# Substitutions in a nanobody against a Copidosoma floridanum glutaredoxin

The surface this nanobody covered on glutaredoxin-C4 isoform X1, from Copidosoma floridanum, combined the target's N-terminal loop, parts of its helices, a little strand and the loops between them. It offered a mix of hydrophobic, polar and charged side chains.

Target sequence: MGSVFSSRVVKMTITREDVKKLIASDKVVIFSKSTCPYCKKAKEIFQKLEQSFTAIELNEAYKKDEMDTIQDILAEITGARTVPRVFINEEFIGGCSDIQQLNDSGALVKKL

Starting nanobody (VHH): QVQLQESGGGLVEAGGSLRLSCLGSGLISSLLVVGWFRQAPGKEREFVASIFGRRGITNYADSVKGRFTISRDNAKNTVYLQMSSLKPEDTAVYYCAGGSNFRPDVWGQGTQVTVSS

Predicted structure:
Amino acid sequence: MGSVFSSRVVKMTITREDVKKLIASDKVVIFSKSTCPYCKKAKEIFQKLEQSFTAIELNEAYKKDEMDTIQDILAEITGARTVPRVFINEEFIGGCSDIQQLNDSGALVKKL
Amino acid sequence: QVQLQESGGGLVEAGGSLRLSCLGSGLISSLLVVGWFRQAPGKEREFVASIFGRRGITNYADSVKGRFTISRDNAKNTVYLQMSSLKPEDTAVYYCAGGSNFRPDVWGQGTQVTVSS
Repeated sequence: MGSVFSSRVVKMTITREDVKKLIASDKVVIFSKSTCPYCKKAKEIFQKLEQSFTAIELNEAYKKDEMDTIQDILAEITGARTVPRVFINEEFIGGCSDIQQLNDSGALVKKL
Repeated sequence: QVQLQESGGGLVEAGGSLRLSCLGSGLISSLLVVGWFRQAPGKEREFVASIFGRRGITNYADSVKGRFTISRDNAKNTVYLQMSSLKPEDTAVYYCAGGSNFRPDVWGQGTQVTVSS
């Protein structure tokens, strides 16, 4: 029963469904930590493209155990716990280096 | 720091309509989720509706589906709950809340809705 603002105000366990709702929350969703230089670089790429995005700042929005659980689920979905994890239209696109390569080749805009 | 303030509560006859407003003191759009909860006397606070992310994905409790509509106006920094086909069972204090998709971090003070038969 992992739903946003469920009938219980306190959630006991973060689920894969909870993370999928975060992925669906915008066209471009970046799982991020506010202190991460690679996360800042990824955001700057979308900013330069004038593409709006939602950055989910894991270290600010969640308690440590919640953040750890989300990163474990992201590792299951994407293959790595690292940030950034970038999704476009609910599709996993990559981390910072992947976004940079796609942008450099012109392929990133085609995914928007 | 976002603070939330509800308004629009009152007394309404069964079958009637009422629109609740939730005004933010800071940018309400900085909250990932904003929603409404309600608490009837002697009962636990229960989820009513939420609006989620930039896409504005909505979710509703089964008891209000088809009767209540949540919406957001970022220009007015306000989230609304449009209530229609009100029933005596909808009588409660309604709270606006916001935060992450796992828990509310900020709560308003509440607004009373009373539905008379």

The structures and binding effects here are model predictions, so experiments might show something different. Numbering runs sequentially along each chain, with no antibody scheme applied. Each step made one substitution in the reference, meaning the best design up to that point. The first reference was the starting nanobody, which could not be placed confidently on the target.

## Step 1: S100N

Binder S100 in CDR3, whose contacts were unknown for lack of a reliable pose, became asparagine. Predicted affinity increased, and S100N was carried forward.

The nanobody now had a defined position, with N100 just brushing target A61 and Y62. Such light contact hardly explains the gain, though asparagine may have favored a useful loop shape.

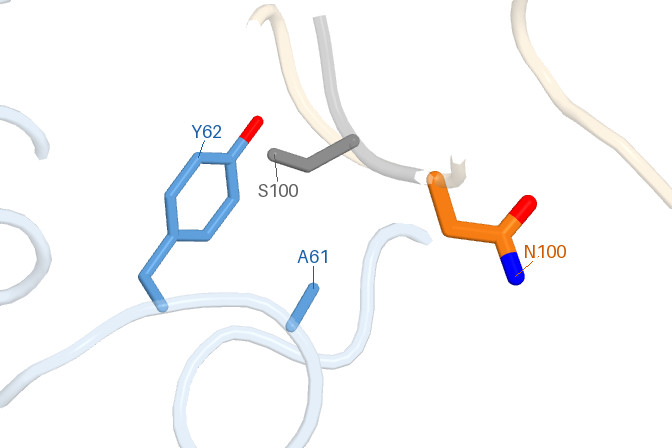
S100N beside target A61 and Y62, with the old side chain gray, the new one orange and target residues blue. The close-ups each come from a single predicted structure, whose polar contacts are dashed; the description keeps to bonds found in a majority of the models.

## Step 2: R55H

Histidine replaced R55 in CDR2. The arginine had rested against target S25 and D26, hydrogen-bonded to N89 and the A24 backbone, and formed a salt bridge with E90. Its own backbone had bonded to that of S25.

The variant was a far poorer predicted binder and was dropped. It had no reliable pose, probably because histidine, shorter and mostly neutral, could not span the same polar partners.

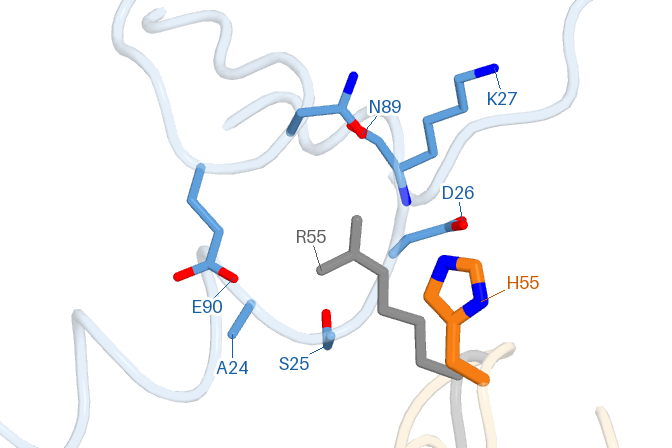
R55H overlaid on the reference pose, with target A24, S25, D26, K27, N89 and E90.

## Step 3: G53Y

G53, also in CDR2, had only grazed target S25. With tyrosine there, the nanobody was predicted to bind much worse, so glycine stayed.

The complex could no longer be modelled with confidence. The ring may have been too bulky so close to the target, or the loop may have needed a backbone shape that glycine adopts easily.

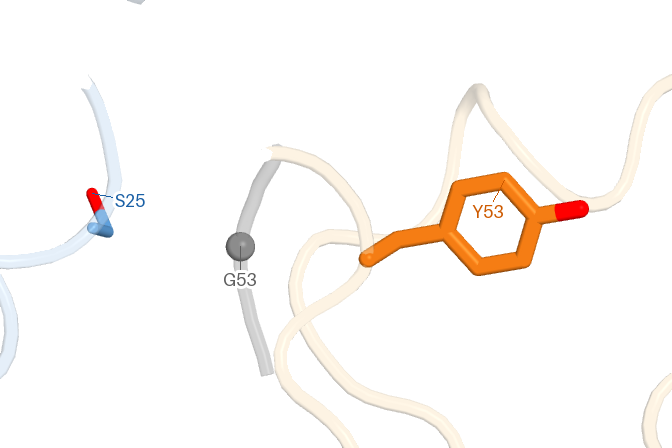
G53Y superimposed on the reference pose, next to target S25.

## Step 4: V33I

In CDR1, V33 had made no consistent contact with the target and was lengthened to isoleucine. The modelled interface improved, and this became the reference.

I33 reached F5 in the target's N-terminal loop. Binder F37 also picked up target S6 and S7, and binder F102 picked up S3. The extra carbon plausibly gave F5 a hydrophobic surface to settle on, drawing in the neighboring segment.

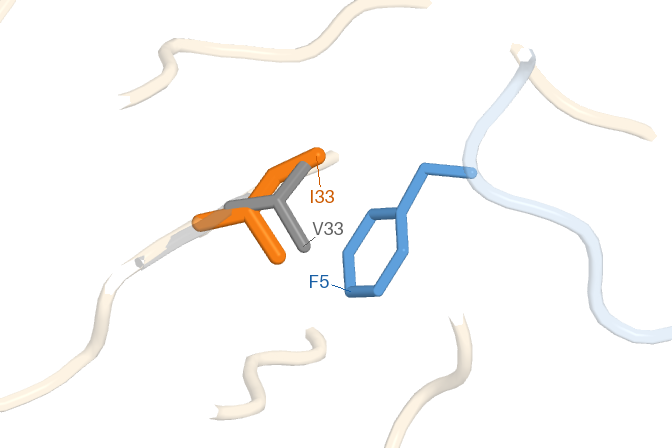
V33I with target F5.

## Step 5: F102S

The ring of F102 in CDR3 had lain against target S3, D18, K21 and L22. Exchanging it for serine lowered predicted affinity sharply, and the reference was unchanged.

No dependable pose remained. Serine was presumably too small to cover L22 and the nonpolar parts of the surrounding side chains.

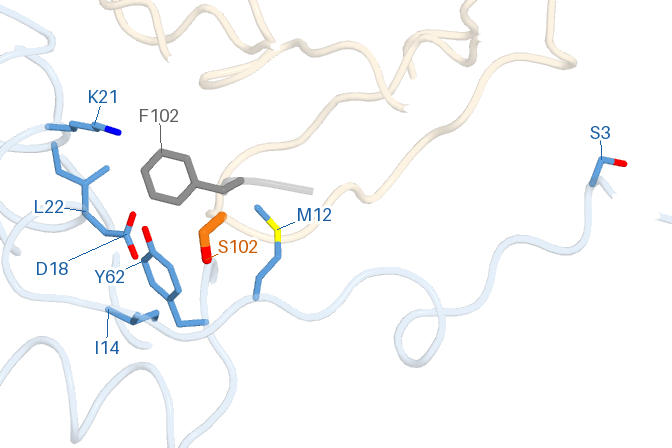
F102S among target S3, M12, I14, D18, K21, L22 and Y62.

## Step 6: F52Y

F52 in CDR2 had leaned on the target helix at K21, L22 and S25. Tyrosine added a hydroxyl to its ring. The modelled interface deteriorated severely, and the substitution was discarded.

The nanobody's placement became uncertain. One reading is that the site had no room for a longer side chain, or no partner for a buried hydroxyl.

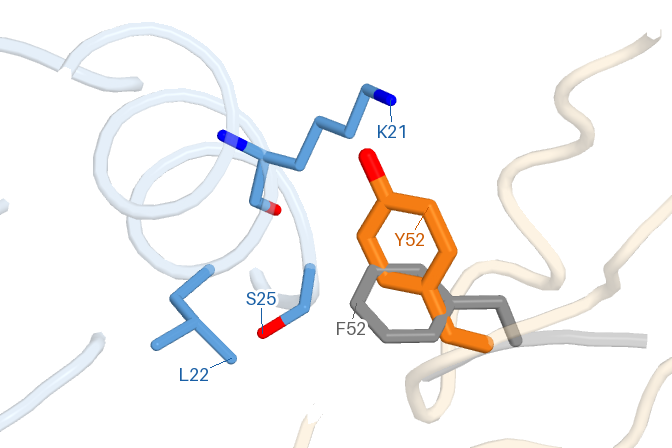
F52Y near target K21, L22 and S25.

## Step 7: F52L

The same F52, still against target K21, L22 and S25, was next changed to leucine. This was a better predicted binder and took over as the reference.

L52 kept K21 and S25 but let go of L22. Elsewhere, binder R55 gained contact with target K27, N101 with A61, and F102 with K11. Binder F37 lost S6 and S7, and R55 lost its bond to the A24 backbone. Together with the tyrosine result, this suggested that a compact hydrophobic residue let the loops seat more comfortably.

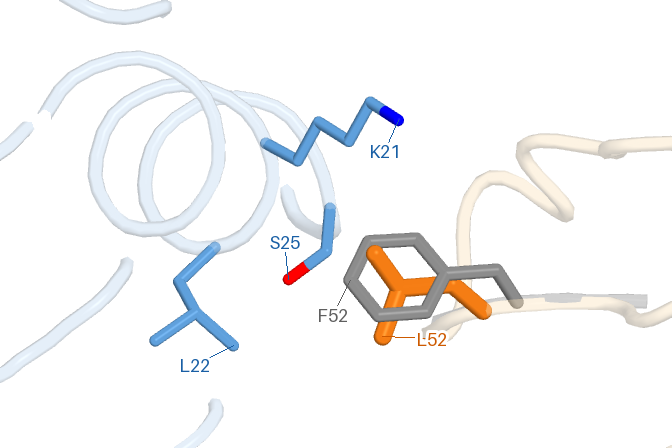
F52L near target K21, L22 and S25.

## Step 8: N101G

N101 in CDR3 had touched target A61 and Y62 and hydrogen-bonded to the A61 backbone. Glycine removed its side chain. Predicted affinity was higher, and N101G was kept.

G101 only skimmed target F5, A61 and Y62. Binder I57 gained contact with S25, while L32 lost I56 and F102 lost K11. Binder R103 also came near the like-charged target K63. These shifts do not clearly explain the gain, but glycine may have relieved strain in CDR3.

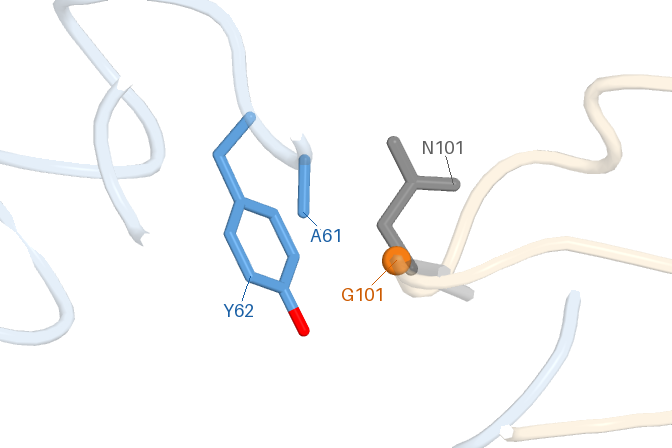
N101G beside target A61 and Y62.

## Step 9: L32Y

Tyrosine was tried in place of L32 in CDR1, which had been in faint contact with target L22, S25, T54 and I56. The nanobody was predicted to bind far worse, so leucine remained.

Y32 pressed against all of those residues and hydrogen-bonded to S25 and the L22 backbone, while binder I57 lost S25. The ring may have wedged CDR2 out of its preferred position. Whatever the cause, a richer set of local contacts did not make a better design.

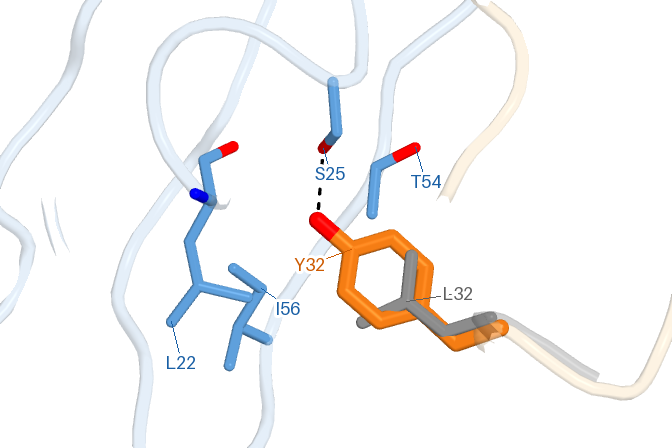
L32Y with target L22, S25, T54 and I56.

## Step 10: R54S

R54 in CDR2 had lain along target D26, forming a salt bridge with it and a backbone-to-backbone hydrogen bond with S25. When it became serine, predicted affinity decreased, and the change was not kept.

S54 retained the backbone bond and hydrogen-bonded to D26, but the salt bridge was gone and binder I57 lost S25. New links, from binder E44 to target R8 and from R55 to the D26 backbone, evidently did not compensate. D26 seemed to prefer a long, positive partner.

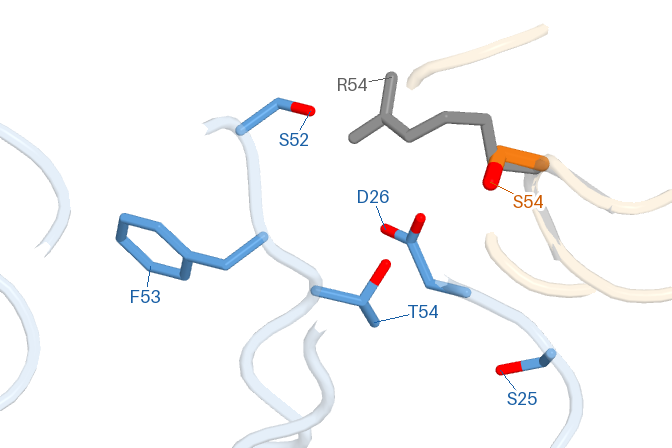
R54S with target S25, D26, S52, F53 and T54.

## Step 11: I57Q

I57 in CDR2 had covered target A24 and S25 and was replaced by glutamine. The result was a poorer predicted binder, leaving the reference as it was.

Q57 held on to A24 alone. Binder R55 lost K27, although F102 gained a backbone hydrogen bond with target F5. A branched hydrophobic side chain probably fitted this end of the helix better than a flexible amide.

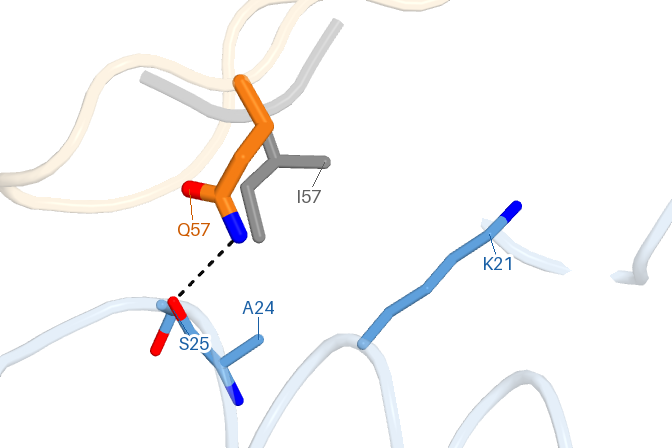
I57Q beside target K21, A24 and S25.

## Step 12: F102K

By this stage, binder F102 sat among target V4, I14, D18, L22 and Y62. Lysine took its place, and predicted affinity was essentially unchanged. The reference kept phenylalanine.

K102 lay against M12 and Y62, hydrogen-bonded to the M12 backbone and formed a salt bridge with E66. Binder R54 also gained a bond to the target F53 backbone. Unlike serine earlier, lysine was apparently long enough to find alternative partners.

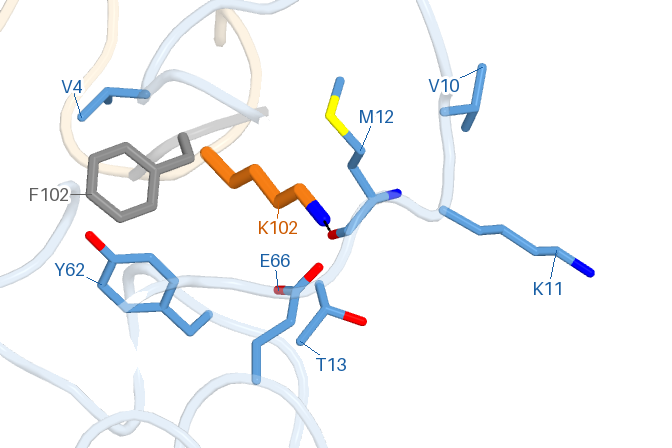
F102K among target V4, M12, Y62 and E66.

## Step 13: R54K

Lysine replaced binder R54, the residue paired with target D26 and backbone-bonded to S25. The variant was predicted to bind about equally well and was not adopted.

K54 reproduced the backbone bond, the packing and the salt bridge. Set beside R54S, this implied that length and positive charge mattered more than arginine's particular head group.

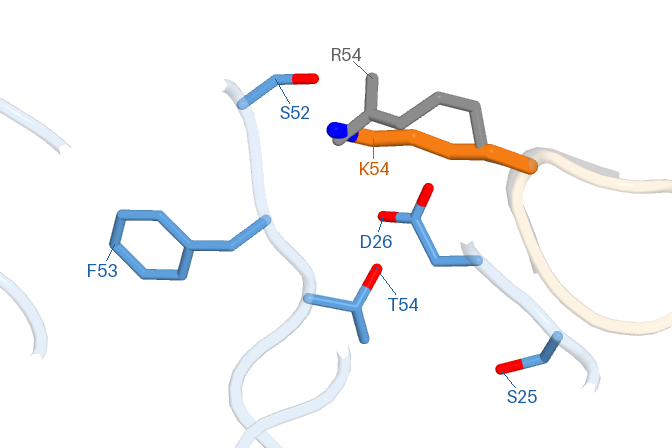
R54K with target S25, D26, S52, F53 and T54.

## Step 14: F102M

Methionine was substituted for binder F102, with its contacts to target V4, I14, D18, L22 and Y62. The modelled interface neither improved nor deteriorated appreciably, so F102 stayed.

M102 nestled against K11, I14, Y62 and E66, and binder I33 gained V4. Across the variants at this position, size and reach appeared to count for more than aromatic character.

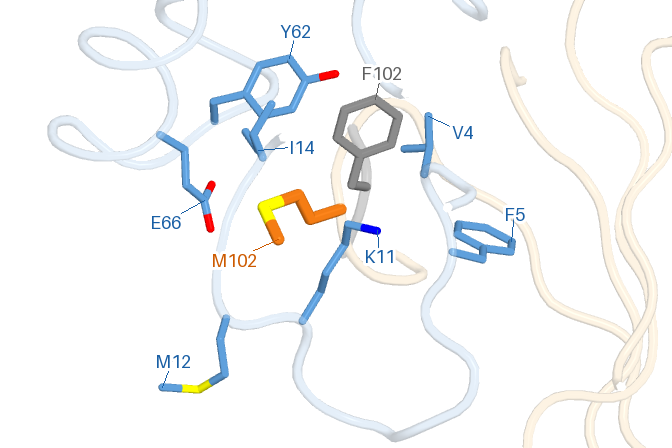
F102M among target K11, I14, Y62 and E66.

## Step 15: N100D

Binder N100, at the fringe of target A61 and Y62, became the similarly shaped but negative aspartate. Predicted affinity held roughly level, and asparagine was retained.

D100 made the same glancing contacts. Charge seemed unimportant here, which would fit a role in shaping the loop that asparagine and aspartate both filled better than serine.

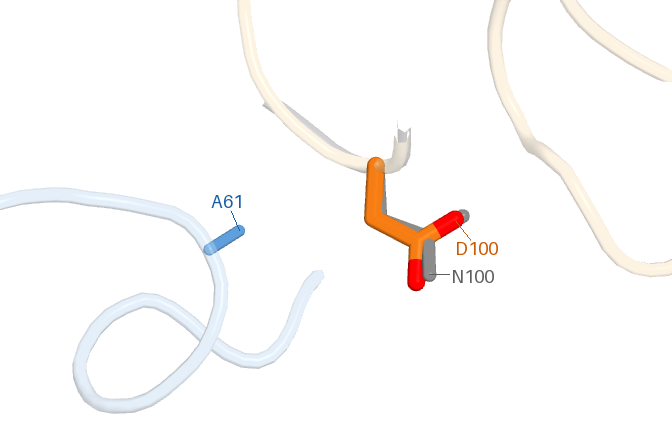
N100D next to target A61.

## Step 16: P104K

P104 in CDR3 had rested on target F5. With lysine in its place, predicted affinity was much lower, and the variant was set aside.

K104 merely grazed target R8. The losses spread, as binder I57 left S25, F102 left I14, and R103 lost its salt bridge with E66. Proline had probably both supported F5 and held CDR3 in shape.

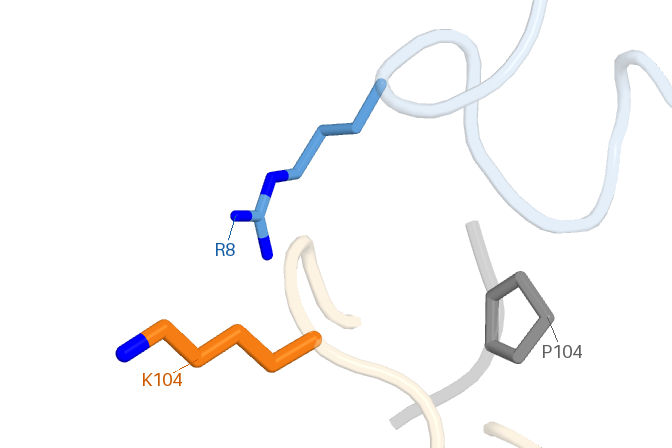
P104K near target R8, with the earlier binder overlaid on the new pose.

## Step 17: P104I

Isoleucine, a nonpolar option, then replaced the same proline beside target F5. This was a much poorer predicted binder, and P104 was retained.

I104 had no lasting target contact, though binder R54 gained a hydrogen bond to the target F53 backbone. Since neither lysine nor isoleucine could stand in, proline's ring and restricted backbone were likely more important than hydrophobicity alone.

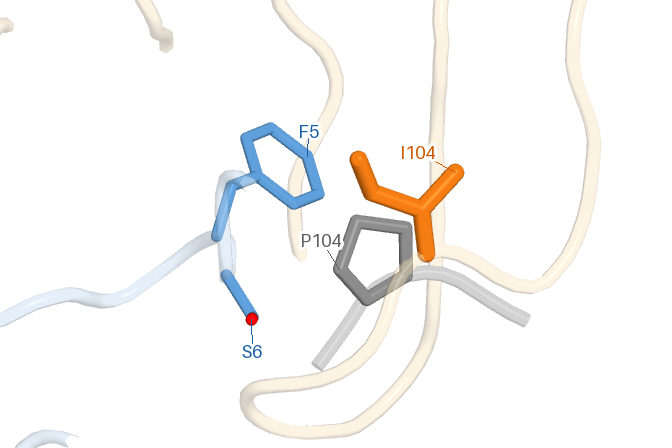
P104I near target F5 and S6.

## The resulting nanobody

The best design was the reference from step 8, carrying V33I, F52L, S100N and N101G. It was predicted to bind far better than the start, and its interface was modelled with confidence.

Final sequence: QVQLQESGGGLVEAGGSLRLSCLGSGLISSLLIVGWFRQAPGKEREFVASILGRRGITNYADSVKGRFTISRDNAKNTVYLQMSSLKPEDTAVYYCAGGNGFRPDVWGQGTQVTVSS

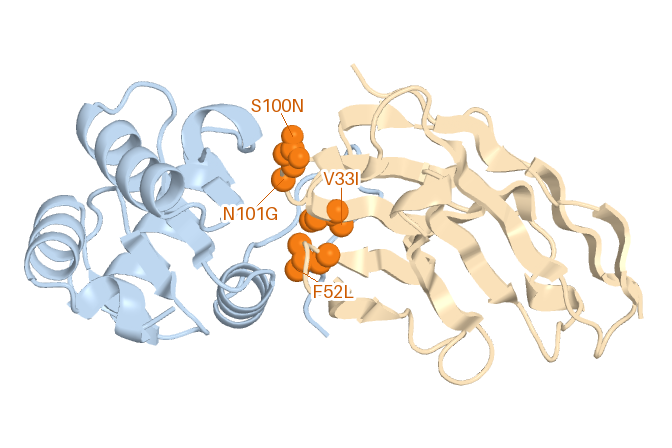
The whole final complex, with the target pale blue, the binder pale orange and the side chains that differ from the start as orange spheres.

## What this target wants from a binder

The predictions favored a mostly hydrophobic cradle for target F5, built from binder I33, S50, P104 and the framework residues F37 and F47. Isoleucine was preferred to valine at 33, and proline to both alternatives at 104.

Along target K21 to K27, they favored a CDR2 with compact leucine at 52, glycine at 53 and hydrophobic isoleucine at 57. Position 54 did best with arginine or lysine facing D26, and 55 with an arginine that reached D26, K27 and N89. The backbones of 54 and 55 also hydrogen-bonded to that of target S25.

In CDR3, the models preferred asparagine or aspartate at 100, glycine at 101, and a large side chain at 102, where phenylalanine, methionine and lysine were comparable. Binder R103 paired with target E66, though it was never varied.

The changes to avoid, by these predictions, were tyrosine at 32, 52 or 53, serine at 54 or 102, histidine at 55, glutamine at 57, and lysine or isoleucine in place of P104.